Designing a minibinder against the Obg domain of GTPase Obg

The surface covered by this binder is made of a short, exposed beta strand and the loops around it. It offers backbone groups for hydrogen bonding, along with a phenylalanine and some prolines for nonpolar side chains to lean on. It belongs to the Obg domain of the GTPase Obg from Methylorubrum extorquens.

The target sequence: MKFLDEAKVYVRSGDGGPGCVSFRREKFIEFGGPNGGDGGRGGDVWIECVQGLNTLIDYRYRQHFKAKKGEHGMGSNCHGAKGDDAVLQVPAGTQVFAEDGETLIADMTEVGQRVRLAKGGNGGFGNAYFTTSTNRAPRHANPGLEGQEMWLILRLKLI

The starting design, a 72-residue minibinder: SLEGLYKQIFEYILEIAEMLFKEGYFDLIIWPTMKKEEEKLYLVTLTVKAKYKEGGETKTKNFEFKRELIEN

The two are predicted to dock like this:
């Protein structure tokens, strides 16, 4: 199949932020109630089919698209904010391929169609999961999960 | 698995918390982060904010601890 236009782009979704883990005392009355909030989820990278575009020319000048990292958890059961998404806008008729140039990931056919190219990393859990004074430790203290990164090939089809 | 790694991170947090309590710190706030260094090898950083007493005043001190952990 012949294509009118082609661009190689790098996408990276955001990492999740770490949870907040807090301890007041170690022996008698632990600070076990909800106090440490979860980290925010990293932002996703989306591709969206939009009206008013006819080429992939913008992607020859901007090739890197990165969503934002989620914010860390805070005290007083305050969760970190989700990271902002990144969006690639393309004309109808655009196909998205893996870096190998052969594996079709998405086929953008209709204005308004959105596909997630990279999922943001989950935020880490804070110790706000403590439910009683007998729950002396976080259920799972974890950092946020990393986002995804990849090179992709965009191709605008001939009719 | 990441579940196993998370258990190790949890144990590391408790170890650091116990050490800091023994040194007289209190009201600990800990943020774990990790960076993959190699297949199954992670550098885990614990960022800590801790309170302590000095001359009858409550003060805050920040710490950073790092440990390499292997996903099992």
């Amino acid at each position: 199949m012949k294509f009118l236009d082609e661009a190689k782009v790098y996408v990276r979704s955001g990492d999740g932020g770490p949870g907040c883990v807090s301890f007041r005392r170690e022996k008698f009355i632990e600070f076990g109630g909800p106090n440490g909030g979860d980290g925010g989820r990293g932002g996703d990278v989306w591709i969206e089919c939009v009206q008013g575009l006819n080429t992939l020319i913008d992607y020859r000048y901007r090739q890197h698209f990165k969503a934002k990292k989620g914010e860390h958890g805070m005290g007083s059961n305050c969760h970190g904010a989700k990271g902002d998404d990144a969006v690639l806008q393309v004309p109808a008729g655009t196909q998205v391929f893996a870096e190998d140039g052969e594996t079709l990931i998405a086929d953008m056919t209709e204005v308004g169609q959105r596909v997630r190219l990279a999922k943001g990393g989950n935020g880490g859990f804070g110790n706000a999961y403590f439910t009683t004074s007998t729950n002396r430790a976080p259920r799972h203290a974890n950092p946020g999960l990393e986002g995804q990164e990849m090179w992709l090939i965009l191709r605008l089809k001939l009719i | 698995s990441l579940e196993g790694l998370y258990k190790q991170i949890f144990e590391y947090i408790l170890e650091i918390a116990e050490m800091l309590f023994k040194e007289g710190y209190f009201d600990l706030i800990i943020w774990p982060t990790m960076k993959k260094e190699e297949e199954k090898l992670y550098l885990v950083t614990l960022t800590v904010k801790a309170k302590y007493k000095e001359g009858g005043e409550t003060k805050t001190k920040n710490f950073e601890f790092k440990r390499e952990l292997i996903e099992n």

The binder met the target with its first helix and first strand. Along the helix, Y6, I9 and F10 faced the target loop from A141 to P143, while I13, L14, A17 and F21 gathered around target F23. On the strand, L28 and I30 formed backbone hydrogen bonds with target F23 and V21.

A script chose the mutations, and each round was built on and compared with the best design so far, called the parent. All structures and binding effects described here were predicted by computation, and none was measured in a laboratory.

Round 1 tried F21W, which ranked about the same as the parent. On the binder's helix, F21 had rested against the target stretch from F23 to E26. The larger tryptophan kept target F23 and E26 and traded R24 and R25 for K27. Another aromatic ring seemed acceptable here but offered no advantage, so phenylalanine stayed.

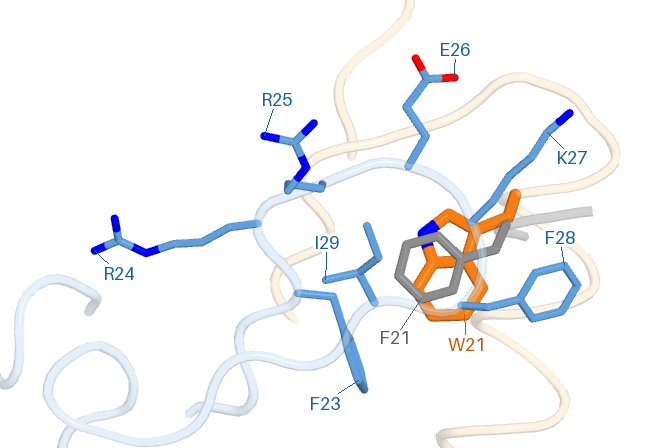
F21W beside target residues F23 to I29, with the old side chain in gray, the new one in orange and the target's residues in blue. These views use one predicted model apiece and draw its polar contacts as dashes; the discussion ignores those that don't recur across predictions.

In round 2, F10L left the ranking essentially unchanged. The phenylalanine at this helix position had touched target A141, and leucine touched target P138 instead. Elsewhere, binder Y6 reached target H140 while binder P32 let go of target N142. These exchanges may have balanced out, and the mutation was not kept.

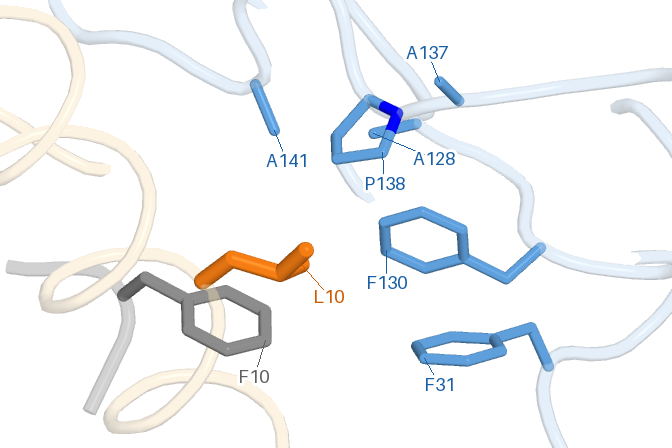
F10L with target residues including A137, P138 and A141.

Round 3 introduced F21P and gave a poorer predicted binder. Where the ring had covered target F23 to E26, the variant could not be placed reliably on the target. Proline lacks both the broad surface of an aromatic ring and the backbone NH that a helix uses for hydrogen bonding, and either loss could have mattered.

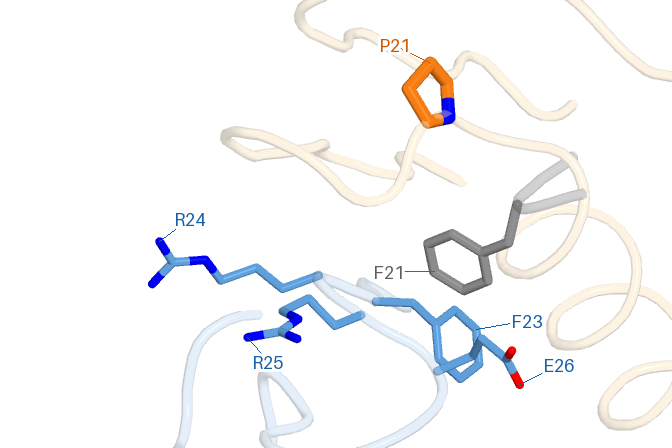
F21P laid onto the parent's pose, beside target F23, R24, R25 and E26.

Round 4 combined I9K+F10L, and the modelled interaction got much weaker. These helix neighbours had contacted target P143 and A141, respectively, and no dependable binding arrangement emerged after the change. Since F10L alone had made little difference, suspicion fell on the lysine, which put a charge where a hydrocarbon side chain had met a proline ring.

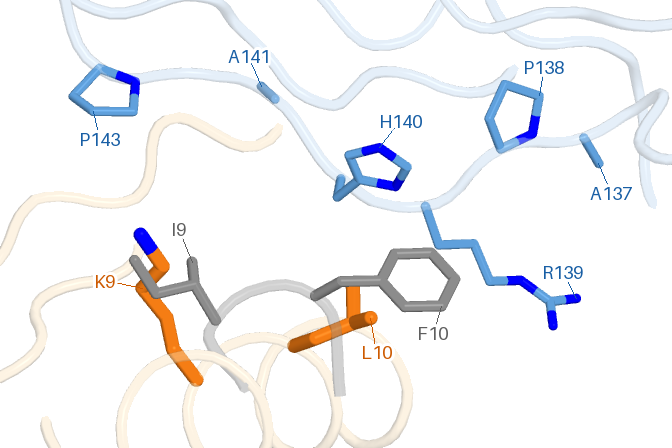
I9K+F10L with the target stretch A137 to A141, and P143.

With I30V+P32D in round 5, the design ranked worse. On the binder's strand, I30 had bonded to the backbone of target V21 and leaned on target F23, while P32 had sat against target N142 and P143. The variant's position was uncertain. Valine trims a nonpolar side chain and aspartate replaces a rigid ring with a charge, but their effects could not be separated.

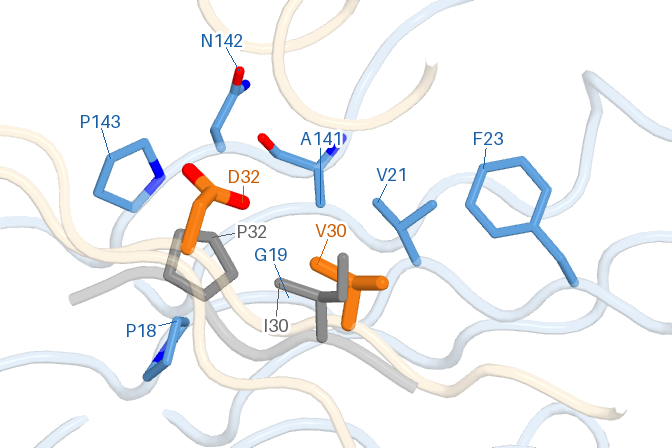
I30V+P32D with target residues including V21, F23, N142 and P143.

Round 6 tested I9K alone, and it ranked far worse. Isoleucine had lain against target P143, whereas the lysine variant had no trustworthy placement. This mutation was therefore enough to produce a large loss like that of round 4. A likely reason is that a charged group is costly to take out of water and hold beside a nonpolar ring.

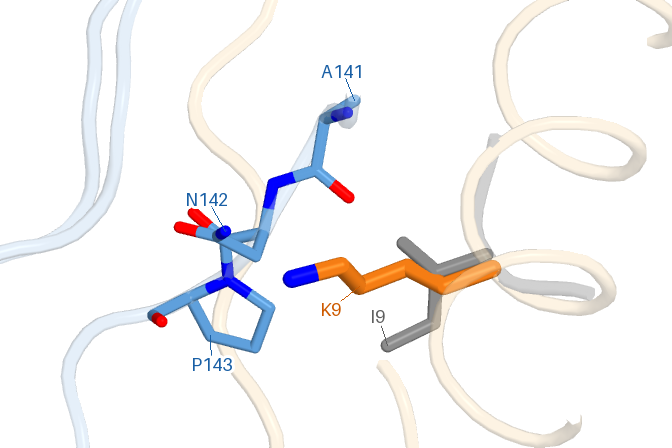
I9K laid onto the parent's pose, near target A141, N142 and P143.

Round 7 tested I9V, which was a better predicted binder. Valine, one carbon smaller than isoleucine, only grazed target A141 and P143. The gains appeared a helical turn away, where binder Y6 picked up target H140 and A141 and a backbone hydrogen bond to A141, although binder P32 lost target N142. The smaller side chain may have let the helix settle closer to the loop while keeping the spot nonpolar. This design became the parent.

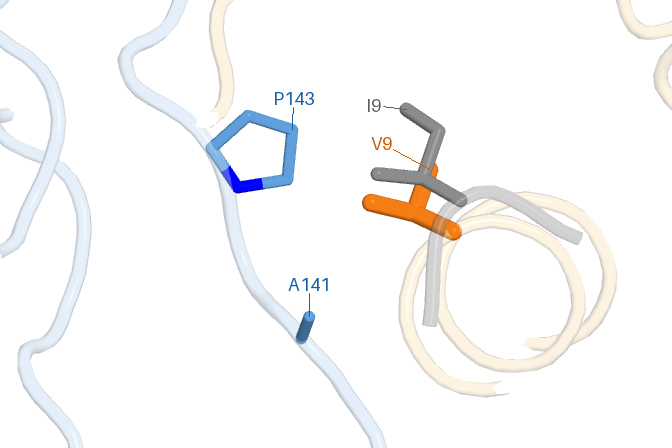
I9V with target A141 and P143.

In round 8, I30R made the modelled interaction far weaker. Isoleucine had combined strand pairing at target V21 with a side chain contact to target F23. The arginine variant yielded no reliable complex to inspect, but a long, charged side chain plausibly suited the space beside that aromatic ring poorly.

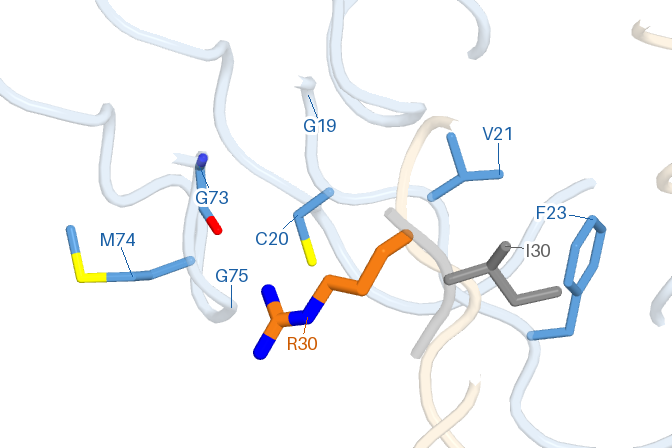
I30R laid onto the parent's pose, with target residues including V21, F23 and G73 to G75.

Round 9 brought Y6F, and the design ranked better. Like the tyrosine before it, the new ring on the helix lay along target H140 to P143, and the backbone bond to A141 survived. It also reached target L145. Phenylalanine is tyrosine without the hydroxyl, so its nonpolar tip may have been a better neighbour for that leucine. Y6F joined I9V in the parent.

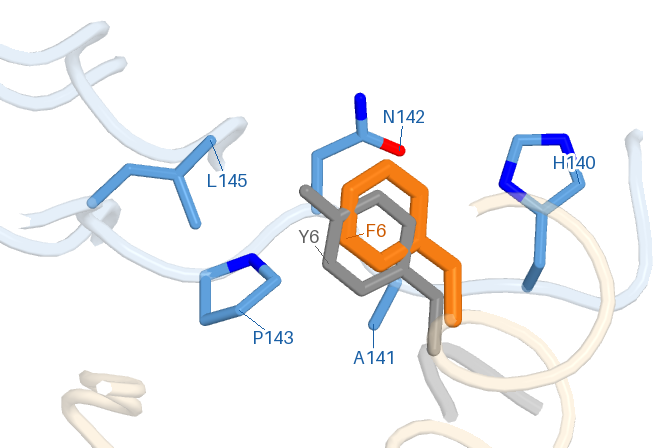
Y6F with target H140 to P143 and L145.

Round 10, K36G, made no real difference to the ranking. This strand residue formed a hydrogen bond to target E146 through its backbone, and glycine did the same. The lysine side chain apparently added little, despite the acidic residue nearby. The parent retained K36.

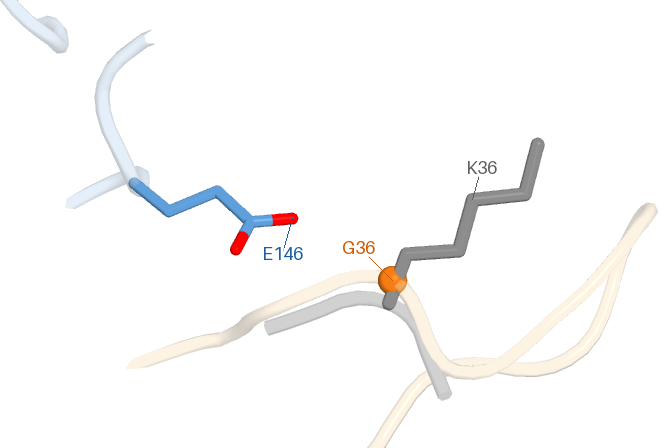
K36G next to target E146.

Round 11 paired F21Q+P32Y and produced a much poorer predicted binder. In the parent, F21 on the helix covered target F23 to E26, and P32 on the strand now touched target V21 and P143 and made a backbone bond to G144. The variant could not be positioned with confidence. Glutamine removed an aromatic surface and tyrosine may have crowded a compact site, but neither was tested alone.

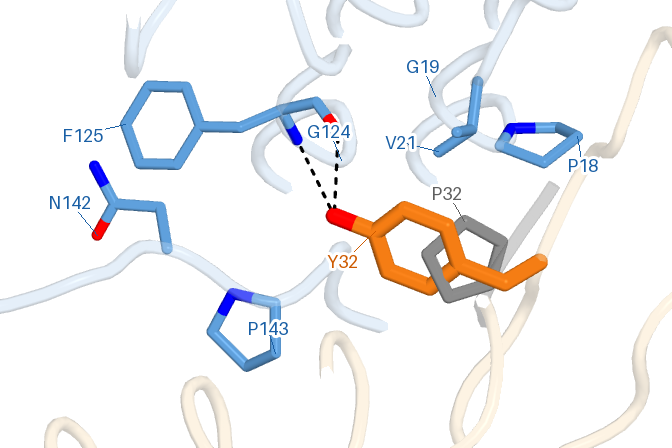
P32Y with target residues including V21, N142 and P143.

In round 12, L14D+D27E ranked far worse. On the helix, L14 had touched target F23, and aspartate formed a salt bridge with target R139 instead. In the binder's loop, the change from D27 to glutamate exchanged a backbone bond to target R24 for a salt bridge with it. Binder E18 also paired with target R139, but binder F6 lost its hold on target H140 and A141. The new charge pairs apparently did not make up for the lost packing and backbone bonds, though the blame could not be assigned to either mutation.

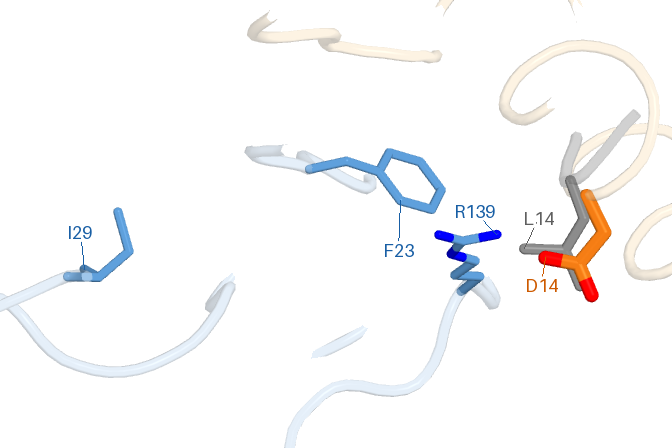
L14D with target F23, I29 and R139.

Round 13 tried F10Y, and the modelled interaction became much weaker. In this parent, F10 lay against target R139, H140 and A141. Tyrosine kept the latter two and formed a hydrogen bond to target E30. Meanwhile binder F6 lost target H140 and its backbone bond to A141, and binder P32 lost target V21. Satisfying the added hydroxyl may have pulled the helix out of its favored position.

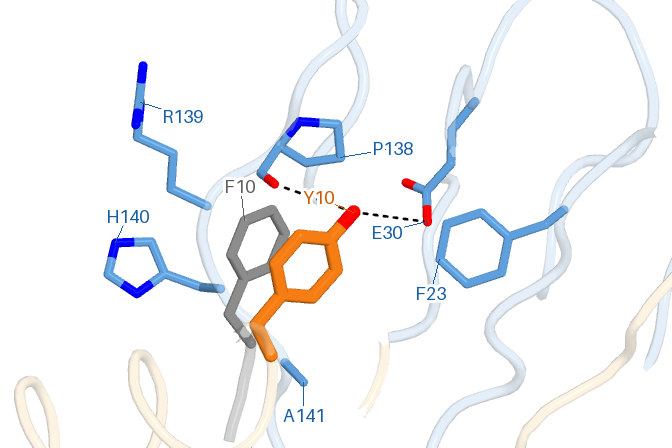
F10Y with target residues including E30 and R139 to A141.

Round 14 applied F21P to the updated parent, and it ranked far worse. As in round 3, the ring that had spanned target F23 to E26 was gone and no clear binding arrangement remained. Carrying Y6F and I9V did not make a proline tolerable at this end of the helix.

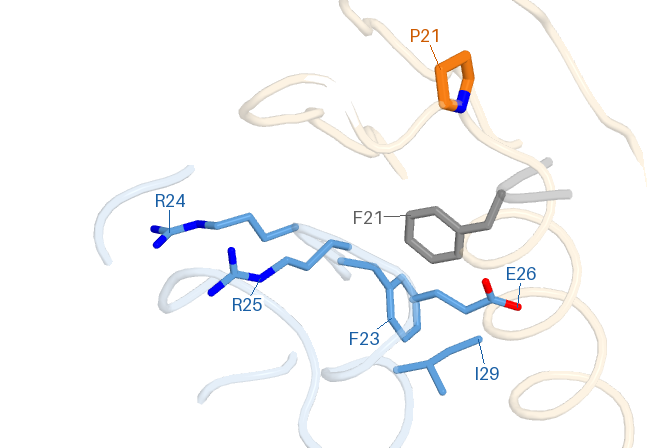
F21P laid onto the parent's pose, beside target F23 to E26 and I29.

Round 15 combined F10W+M34A, and the modelled interaction got stronger. Tryptophan kept the contacts with target R139, H140 and A141 and extended to target F23, linking the loop and the strand. On the binder's strand, alanine gave up methionine's contact with target L145 but retained P143 and the backbone bond to G144. The wider reach of tryptophan, without tyrosine's hydroxyl, is an appealing explanation, although neither mutation was isolated. Both were carried forward.

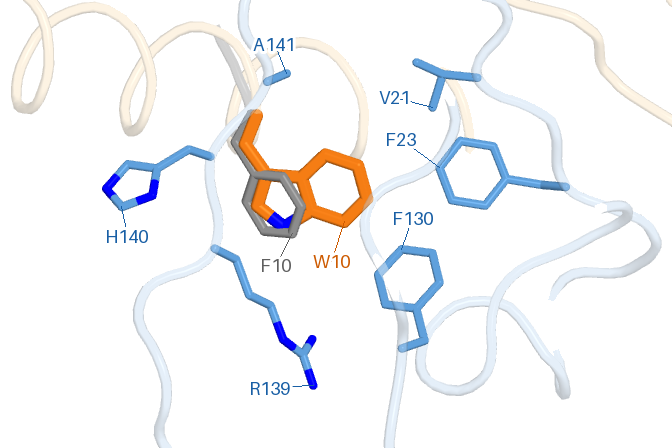
F10W with target residues including F23, R139, H140 and A141.

In round 16, K7D gave a far poorer predicted binder. The lysine on the helix had rested against target H140, while the shorter, negatively charged aspartate made no lasting contact. Its neighbour F6 lost target H140 and A141, including the backbone bond. Binder V9 and W10 gained contacts with target P143 and V21, but these evidently did not compensate. K7 may have helped seat the helix against the loop.

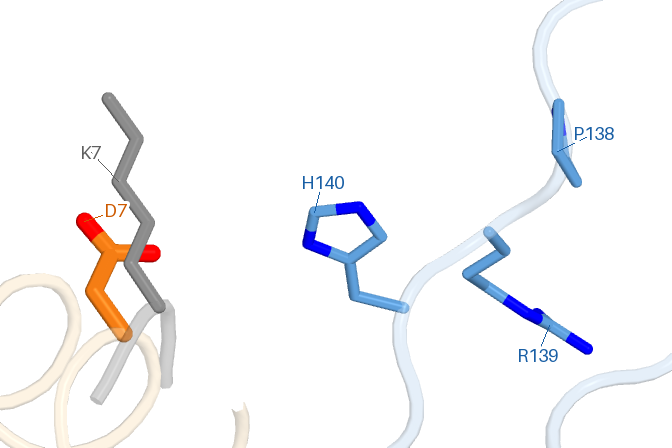
K7D with target P138, R139 and H140.

Round 17 introduced I30D, which ranked worse. Aspartate preserved the strand's backbone bond to target V21 but lost isoleucine's contact with target F23. The backbone bond between binder D27 and target R24 also disappeared. Together with I30R, this suggested that position 30 needed a nonpolar side chain, with neither charge a good substitute.

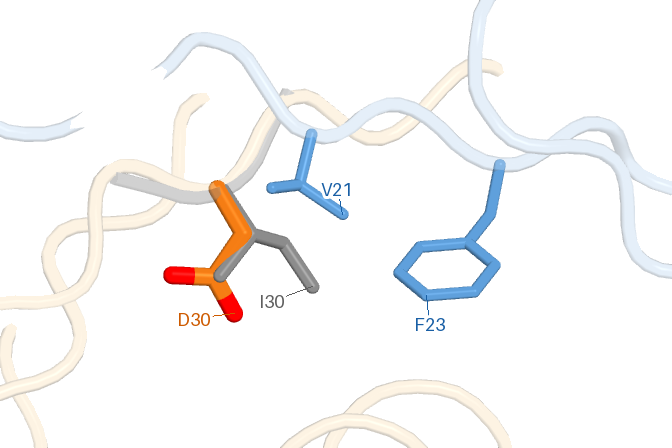
I30D beside target V21 and F23.

Round 18 tried L28V+I29N, and the design ranked about level with the parent. On the binder's strand, valine kept leucine's backbone bond to target F23. Binder I29 had only brushed target C20 to S22, whereas asparagine contacted C20 and formed a hydrogen bond with S22. Binder W31, however, lost its hydrogen bond to target H72. The gain and loss may have cancelled, and the pair was not adopted.

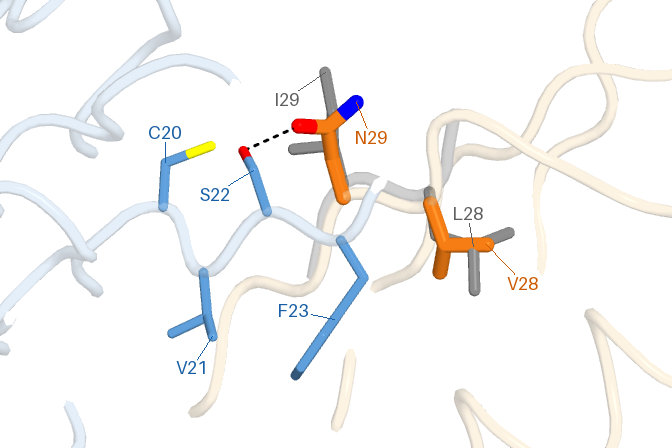
L28V+I29N with target C20, V21, S22 and F23.

The best design overall was the one from round 15, carrying Y6F+I9V+F10W+M34A. It ranked far better than the starting design, and its interface was predicted with confidence.

Its sequence: SLEGLFKQVWEYILEIAEMLFKEGYFDLIIWPTAKKEEEKLYLVTLTVKAKYKEGGETKTKNFEFKRELIEN

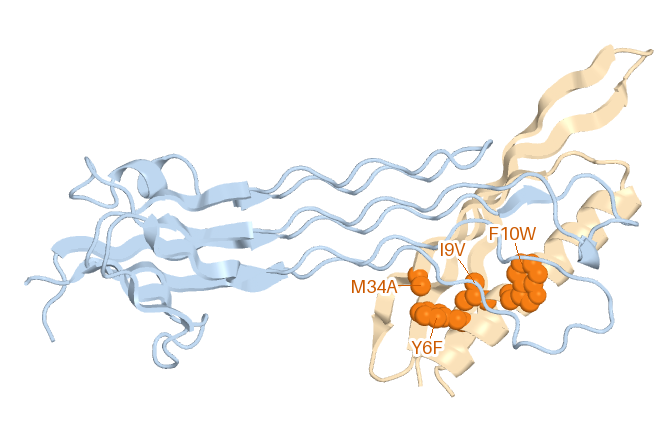
The whole final complex, with the target in pale blue, the binder in pale orange and the side chains that differ from the start as orange spheres.

The predictions favored a binder that surrounded target F23 with nonpolar side chains, here W10, I13, L14, A17, F21 and I30. Binder position 21 did well with an aromatic ring, either phenylalanine or tryptophan, and position 30 with isoleucine. Against the target loop from R139 to P143, the preferred helix had phenylalanine at 6, lysine at 7, a small valine at 9 and tryptophan at 10, the last tested only alongside alanine at 34. The backbone bond from binder position 6 to target A141 appeared with an improvement and vanished in several large losses, which made it look worth preserving.

The favored design also kept backbone hydrogen bonds running from binder positions 27, 28, 30, 32, 34 and 36 to the target, with binder W31 lying against target P18, C20 and H72. Positions 28, 34 and 36 kept those bonds with smaller side chains. The predictions argued against lysine at binder position 9, either charge at 30, aspartate at 7, tyrosine at 10 and proline at 21, and against gaining salt bridges at the expense of nonpolar packing and backbone pairing.